Nanobody design against pyridoxal kinase

The target is a metazoan pyridoxal kinase: MTGRSVSCFQGYAHWKGQVLTADELNVLYEGIKLNNVNHYDYVLTGYTRDTSFLETVVDIVQELKRLNPKLVYVCDPVMGDQGSMYVPENILPVYRDKVVAVADILTPNQFEAELLTGRKISTEKDALEVMDLLHQMGPDMVVLTSTDLISPHGGQFLVALGSQKMVRPDGTTSTQKIRMEMPKVDAVFVGTGDLFAAMLLAWTHHHPKDLKAACEKTVSVLHHVIKRTITYANKMAGPGKRPSPAQLELRMVQSKKDIEYPAIVVEAIVL

The starting nanobody, numbered sequentially along its chain, is: EVQLVESGGGLVQAGGSLRLSCVASGIDASNLSVAWYRQPPGNERDWVATIFPNLNLFADSVKGRFTVSRDNAKNTLYLQMNSLEPEDTATYYCWDFSRDIWGQGTLVTVSS

Predicted structure:
């Protein structure tokens, strides 16, 4: 599991402690542009509280796509979880109206997908249809990183879903839908959403037309990192004690081989 | 305090039209996002449409027959229902999904 547990302040415990304004982003981008180094294959965005920053990101992505039509934008539309927003309410319209339209890969949780579409997810059918609505809004790949859906294997499992839209040669579309089930972990981790989005970017680079394979590797990496982290944190906290947030810092450096060569421990089911 | 009040329901013959209103108070409708749901007699609520300022989404069952609009001066969101069928009989609700606020509902009955 599990991007479910990120709070706004906890999610930025490892941040450099600077909030980048839209003006600062423009200045940095103009410097990149003047030095002729604005040729990118990928853009990845996550948490922000600033609507002007998001609007600037859209402008930059559009310019970068003009320079490289093969550019892939991965958007984690961080707004909240479990019925509670942890960004200002005015962030939602910017994601919905501007950002999602230029995204290629979108990684919302269930709550964020509901906010983006205005449709509650109570069943798997609802979730599949919400992902189709999200495809209509822009991205060809959508991953619901967590849902409240009940696994056939019981409530000890988190259900995540993926959808890849493909355009046939005749101009018609099709989608492949997948379901992933992961054991829940009784702990709150900072940065799991960022890790998920970064790994999904890396594995979709290796599997550009195979979201199933990319997702299996992404969630397997997440599983390995989380398992190493909780094992270490429990050891440091001692018998019978719950680890502190500091002890639950993701053990990413120590997981380098698991990140690079993940053993597949989560297999996605084609729906 | 945000409140939503639906109106415009009633009895209509199959093939007919109705326009439902969702009047908002305590919030400016220009910034309001609303989903329309309907509850057929004895059934669960079904999603019908979502109104955003710049985007509208519709359930497949109503595409081409229903449209949505807003009048910011009247602080009102509309659901225009055309080519009504008996299966459209339901209590219709507007829902502010970001604040989890529902209206009281308005009954639409479509006779054959």
């Amino acid at each position: 599991m599990t991007g479910r547990s990120v709070s706004c302040f906890q999610g930025y415990a490892h941040w450099k402690g600077q909030v980048l304004t839209a003006d600062e982003l423009n200045v940095l981008y103009e410097g990149i542009k003047l030095n002729n180094v604005n040729h990118y294959d990928y853009v990845l965005t996550g948490y922000t509280r600033d609507t002007s920053f998001l609007e600037t990101v859209v402008d930059i992505v559009q310019e970068l796509k003009r320079l490289n039509p093969k550019l892939v934008y991965v958007c984690d539309p961080v707004m909240g979880d479990q019925g509670s927003m942890y960004v200002p309410e005015n962030i939602l319209p910017v994601y919905r109206d501007k950002v999602v339209a230029v995204a290629d890969i979108l990684t919302p949780n269930q709550f964020e997908a509901e906010l983006l579409t205005g449709r509650k997810i109570s069943t798997e059918k609802d979730a599949l249809e919400v992902m189709d609505l999200l495809h209509q809004m822009g991205p060809d790949m959508v991953v619901l990183t967590s849902t409240d859906l009940i696994s056939p294997h019981g409530g000890q499992f988190l259900v995540a879903l993926g959808s890849q839209k493909m355009v046939r040669p005749d101009g018609t579309t099709s989608t492949q839908k997948i379901r992933m089930e992961m054991p829940k972990v009784d702990a709150v981790f900072v940065g799991t959403g960022d890790l998920f989005a970064a790994m999904l970017l890396a594995w979709t680079h290796h599997h550009p037309k195979d979201l199933k394979a990319a997702c299996e590797k992404t969630v397997s990496v997440l599983h390995h990192v989380i398992k190493r982290t909780i094992t270490y944190a429990n050891k440091m906290a001692g018998p019978g004690k719950r680890p502190s947030p500091a002890q639950l810092e993701l053990r990413m450096v120590q997981s380098k081989k698991d990140i690079e060569y993940p053993a597949i421990v989560v297999e996605a089911i084609v729906l | 305090e945000v409140q939503l009040v639906e109106s415009g329901g009633g009895l209509v013959q199959a093939g007919g039209s109705l326009r439902l209103s969702c009047v908002a108070s305590g919030i400016d409708a220009s910034n309001l996002s609303v989903a329309w749901y309907r509850q057929p007699p004895g059934n669960e609520r079904d999603w019908v449409a979502t109104i955003f300022p710049n985007l509208n989404l519709f359930a497949d069952s109503v595409k081409g027959r229903f449209t949505v609009s807003r009048d910011n001066a009247k602080n009102t969101l509309y659901l225009q229902m055309n080519s009504l069928e008996p299966e459209d009989t339901a209590t219709y609700y507007c829902w502010d999904f970001s604040r989890d606020i529902w209206g009281q509902g308005t009954l639409v009955t479509v006779s054959s």

All structures and changes in binding described here come from computer prediction, with no laboratory measurement.

1. The first edit is S33Y in CDR1 of the binder, where Ser33 hydrogen-bonds to the target's Arg96. The variant ranks lower, so the starting design remains the reference. The prediction no longer settles on a reliable binding position. Tyrosine keeps a hydroxyl but holds it at the far end of a large ring, probably too far out to replace the serine.

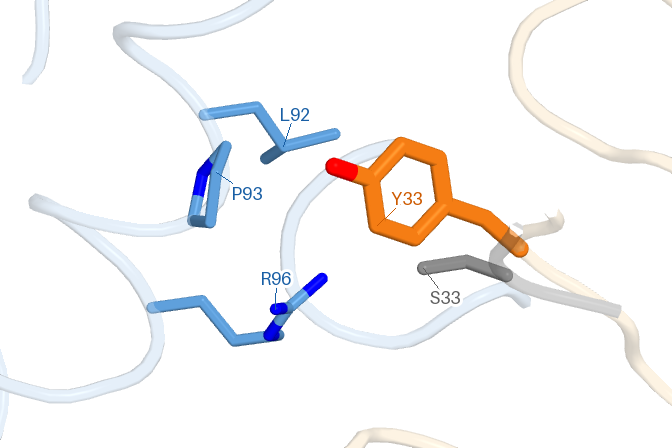
S33Y near target Leu92, Pro93 and Arg96, with the old side chain in gray, the new one in orange and target residues in blue. Dashes in these pictures mark polar contacts in a single prediction; the text follows the consensus of the predictions, so the two can differ.

2. N54R changes the binder's Asn54, a CDR2 residue that hydrogen-bonds to target Asp97. The ranking is essentially unchanged, and the reference stands. Arginine could pair with aspartate, yet here it only grazes Asp97. Binder Pro53 comes to rest against that residue, while binder Thr50 loses its hydrogen bond to the backbone of target Gly118. The gains and losses may simply cancel.

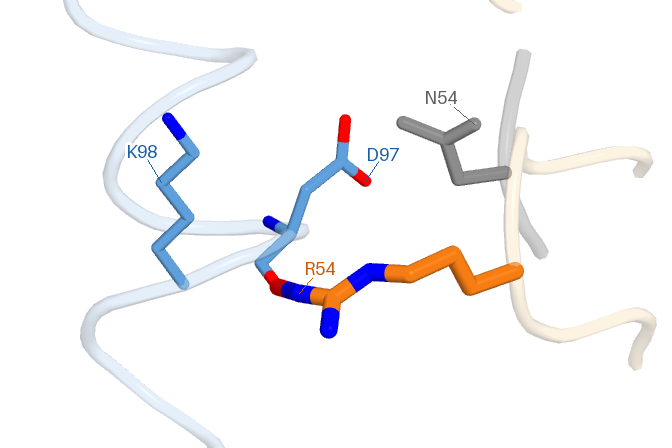
N54R with target Asp97 and Lys98.

3. In CDR3, R99K replaces an arginine that forms a salt bridge with target Glu89. The variant scores level with the reference and is not kept. Lysine makes the same bridge, suggesting that either positive side chain serves here.

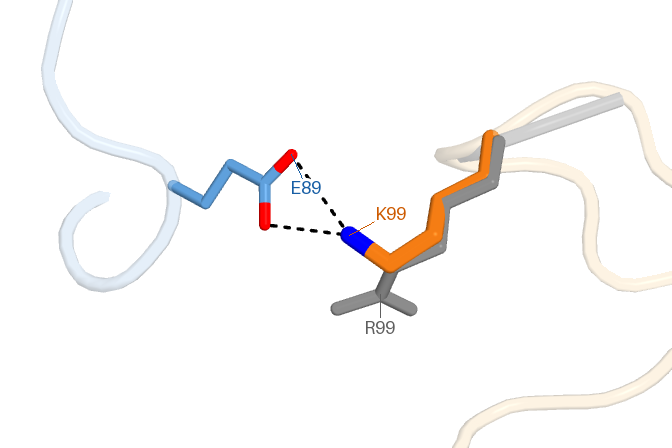
R99K beside target Glu89.

4. N54P returns to the asparagine that hydrogen-bonds to target Asp97. Predicted binding is about the same, and the reference stays. Proline has no lasting contact with the target. Binder Ala35 now touches target Gly118, and binder Arg99 lies against Glu89, but Thr50 loses its bond to Gly118 and Phe52 leaves target Thr117. Two very different replacements are tolerated at position 54, so the asparagine's hydrogen bond seems dispensable.

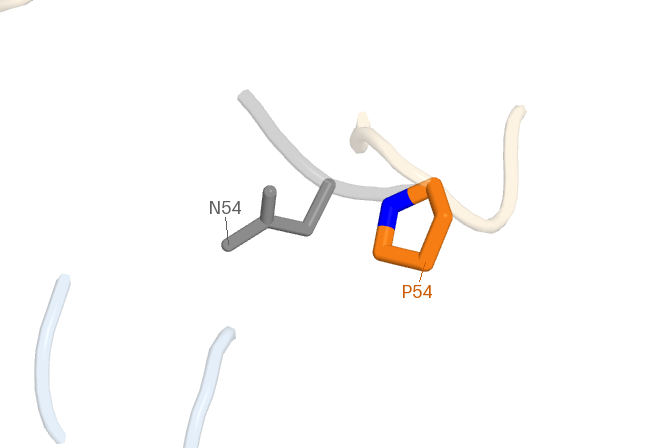
N54P, with the old binder overlaid on the new pose and no target residue near enough to draw.

5. This round combines N54R/S98L. Binder Asn54 bonds to target Asp97, while Ser98 in CDR3 only brushes target Leu115. The pair ranks higher and becomes the reference. Leu98 nestles against target Met85, Glu89 and Leu92, and Arg54 lies along Asp97, hydrogen-bonding to its backbone. Binder Phe52 gains contact with target Met137, and Pro53 and Thr50 change as in round 2. Since N54R alone made no difference, the leucine is the likely source of the gain, perhaps by covering a nonpolar patch that serine cannot reach. It is not tested alone, so the edits may also cooperate.

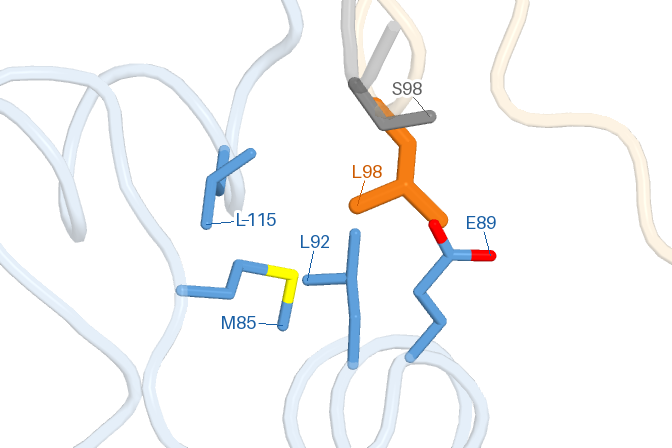
S98L among target Met85, Glu89, Leu92 and Leu115.

6. F52M alters the CDR2 phenylalanine that rests against target Arg96, Thr117 and Met137. Predicted binding is much stronger, and this design takes over as the reference. Met52 keeps the contacts with Arg96 and Met137 but gives up Thr117. New hydrogen bonds run from binder Tyr37 to the backbone of target Gly118, and from binder Arg54 to the backbone of Met137. A flexible nonpolar chain may fit this space better than a rigid ring, letting its neighbors settle against the target.

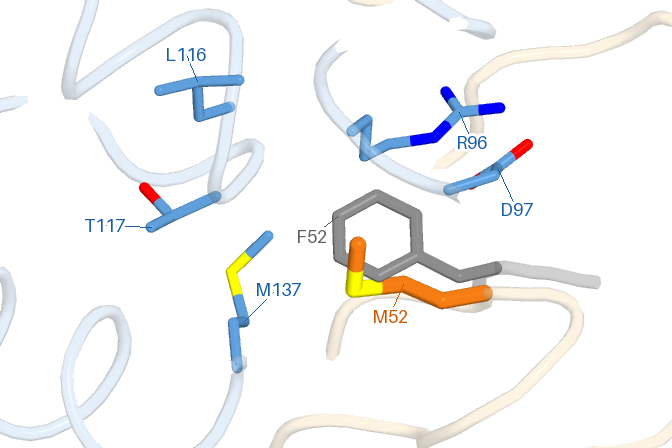
F52M with target Arg96, Asp97, Leu116, Thr117 and Met137.

7. Next comes L57V/W95Q. Binder Leu57 in CDR2 contacts target Thr117, Leu133 and Met137, and Trp95 in CDR3 lies against target Lys120. The variant scores far below the reference and is dropped. No dependable arrangement of the complex emerges. Valine shortens a hydrophobic side chain, and glutamine removes a broad ring from alongside the lysine. Either loss could be responsible.

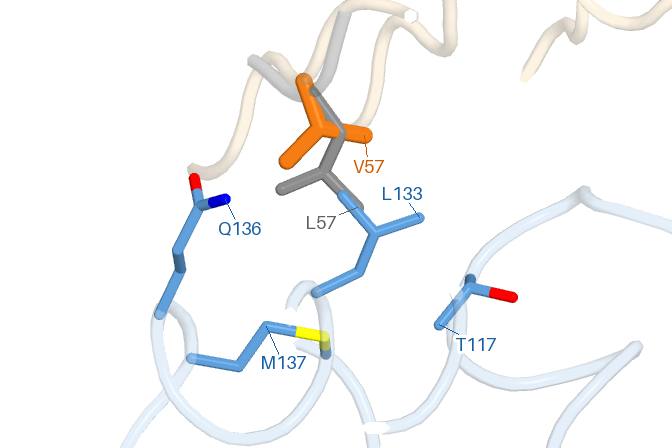
L57V, with the variant overlaid on the earlier design's pose, near target Thr117, Leu133, Gln136 and Met137.

8. M52K puts lysine in place of the binder methionine that touches target Arg96 and Met137. It ranks far worse, so Met52 stays. The binder's placement becomes uncertain. Lysine is similarly long and flexible, but it would bring a positive charge close to Arg96 and into a partly nonpolar site, which plausibly explains the drop.

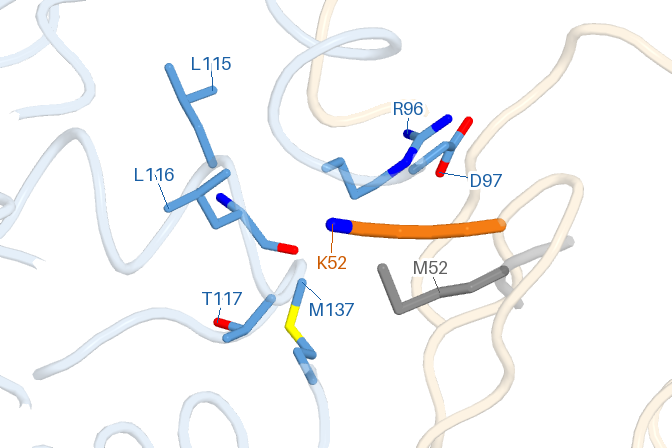
M52K, with the variant overlaid on the earlier design's pose, amid target Arg96, Asp97, Leu115, Leu116, Thr117 and Met137.

9. S33R/F97Y changes binder Ser33, which hydrogen-bonds to target Arg96, and Phe97 in CDR3, which sits against target Leu115 and Gly118. Predicted binding is much weaker, and neither edit is kept. There is no trustworthy pose to inspect. Arg33 would set a bulky positive group beside Arg96, and round 1 already argues against size there, but this round alone cannot separate the edits.

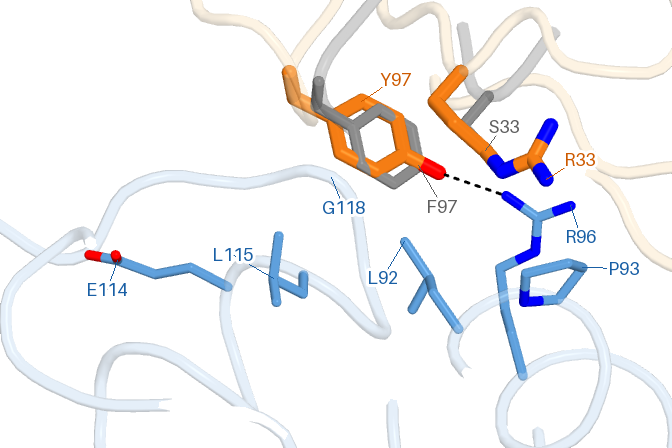
S33R/F97Y with target Leu92, Pro93, Arg96, Glu114, Leu115 and Gly118.

10. The edits here are L57G/R99Y. Binder Leu57 lies across target Thr117, Leu133 and Met137, while Arg99 has only a faint contact with Glu89 in the current reference. The pair ranks much lower and is discarded. The prediction cannot place the binder with any certainty. Glycine removes the leucine side chain altogether and tyrosine removes a charge, so both could contribute.

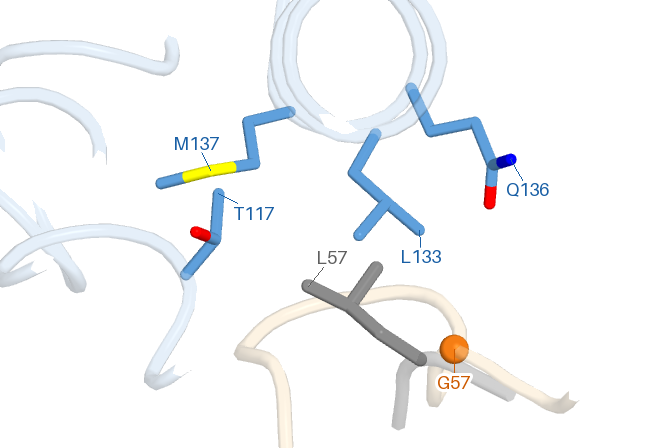
L57G near target Thr117, Leu133, Gln136 and Met137.

11. R99Y is now made alone, again replacing the arginine that skims target Glu89. It scores below the reference and is not adopted. Tyr99 leans on Glu89 but cannot form a salt bridge, and binder Arg54 loses its bond to the backbone of target Met137. With lysine tolerated in round 3, positive charge looks useful at position 99. The drop is smaller than in round 10, implying that L57G adds a cost of its own.

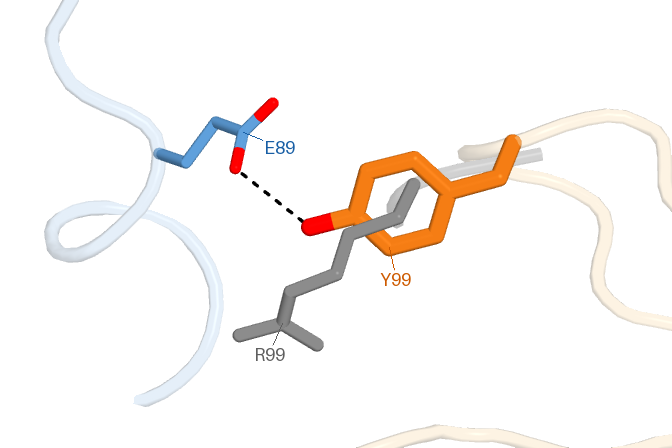
R99Y beside target Glu89.

12. F97Y is also made alone, on the binder ring that contacts target Leu115 and Gly118. The variant ranks better and is the new reference. Tyr97 preserves both contacts and adds a hydrogen bond to target Arg96. Binder Leu55 gains contact with Met137, although Tyr37 loses its bond to Gly118. The added hydroxyl probably helps by reaching a polar partner without disturbing the ring's fit. This points to S33R as the harmful edit in round 9.

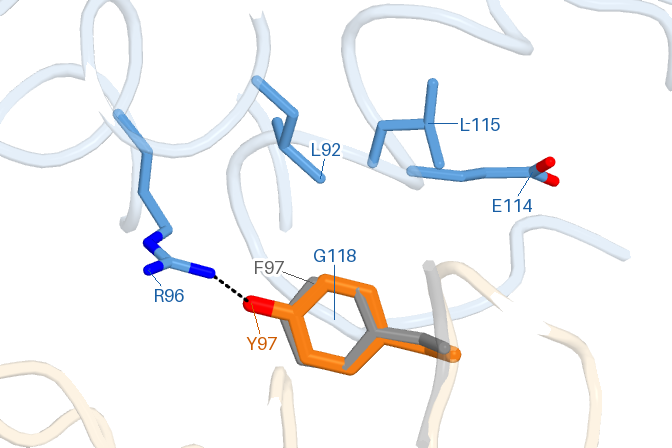
F97Y with target Leu92, Arg96, Glu114, Leu115 and Gly118.

13. M52Q swaps the binder methionine lying against target Arg96 and Met137 for glutamine. The design falls far below the reference in rank, and methionine is retained. Gln52 makes no consistent contact with the target. Glutamine is close to methionine in size and is uncharged, so this result, together with that for lysine, suggests that the site needs nonpolar character.

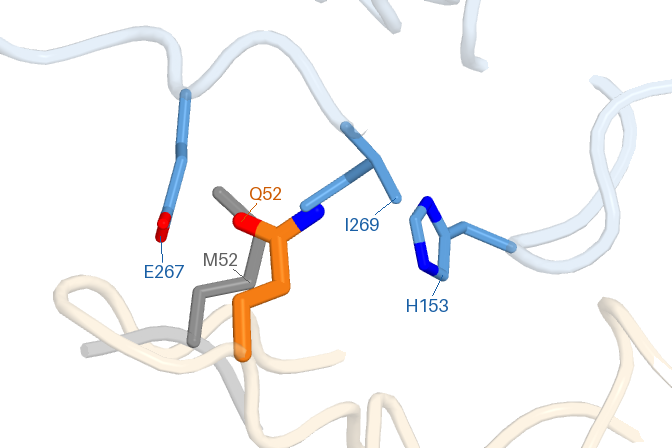
M52Q, with the old binder overlaid on the new pose, near target His153, Glu267 and Ile269.

14. A35L enlarges the binder's Ala35 in CDR1, which sits against target Gly118. Predicted binding weakens sharply, and the edit is rejected. No convincing complex is obtained. Glycine lets the target's loop approach closely, so there is probably room for a methyl group but not for leucine.

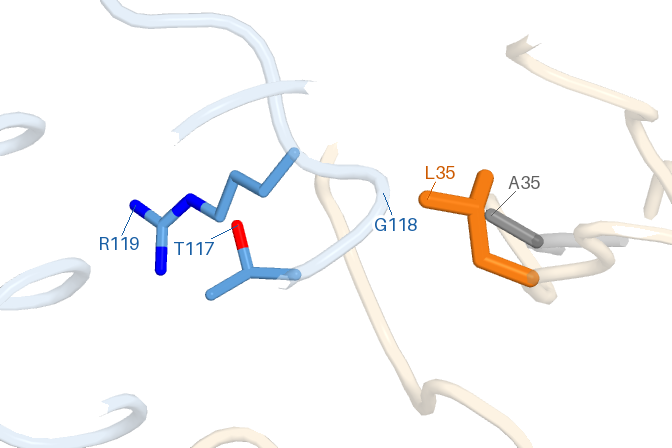
A35L beside target Thr117, Gly118 and Arg119.

The best design overall is the reference from round 12, carrying F52M/N54R/F97Y/S98L. It ranks far higher than the start, and its interface is predicted with confidence.

Its sequence is: EVQLVESGGGLVQAGGSLRLSCVASGIDASNLSVAWYRQPPGNERDWVATIMPRLNLFADSVKGRFTVSRDNAKNTLYLQMNSLEPEDTATYYCWDYLRDIWGQGTLVTVSS

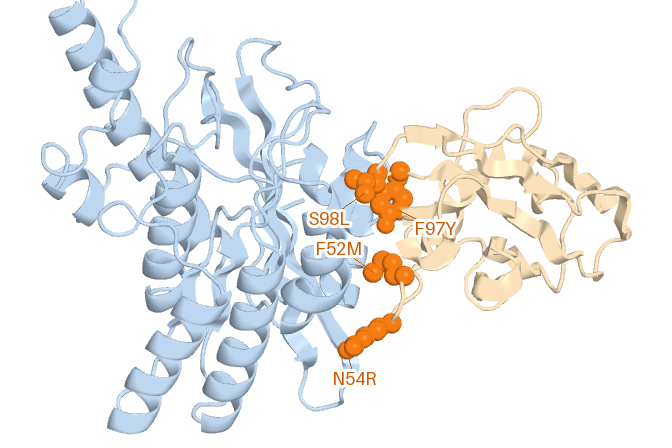
The whole final complex, with the target in pale blue, the binder in pale orange and side chains that differ from the start as orange spheres.

For this target, the predictions favor nonpolar contacts supported by well-placed polar groups. Around the target's helical Arg96, they favor a small hydrogen-bonding serine at binder position 33, a flexible nonpolar methionine at 52, and a tyrosine at 97 that also covers Leu115 and Gly118. Leucine at 98 suits the patch formed by target Met85, Glu89 and Leu92, and a positive side chain at 99 suits Glu89.

Along the target loop from Gly118 to Lys120, binder position 35 appears to need a small residue. Binder Trp95 against Lys120 and Leu57 against Thr117, Leu133, Gln136 and Met137 look worth keeping, though neither is edited alone. Tyr37, Trp47, Thr50, Pro53 and Leu55 provide further, untested contacts, and binder Asp60 sits near the like-charged target Glu129, with unknown effect. Position 54 seems permissive, and its arginine has no steady contact in the final complex. The predictions disfavor bulk at 33 or 35, polar or charged side chains at 52, loss of the positive charge at 99, and probably any shortening of Leu57.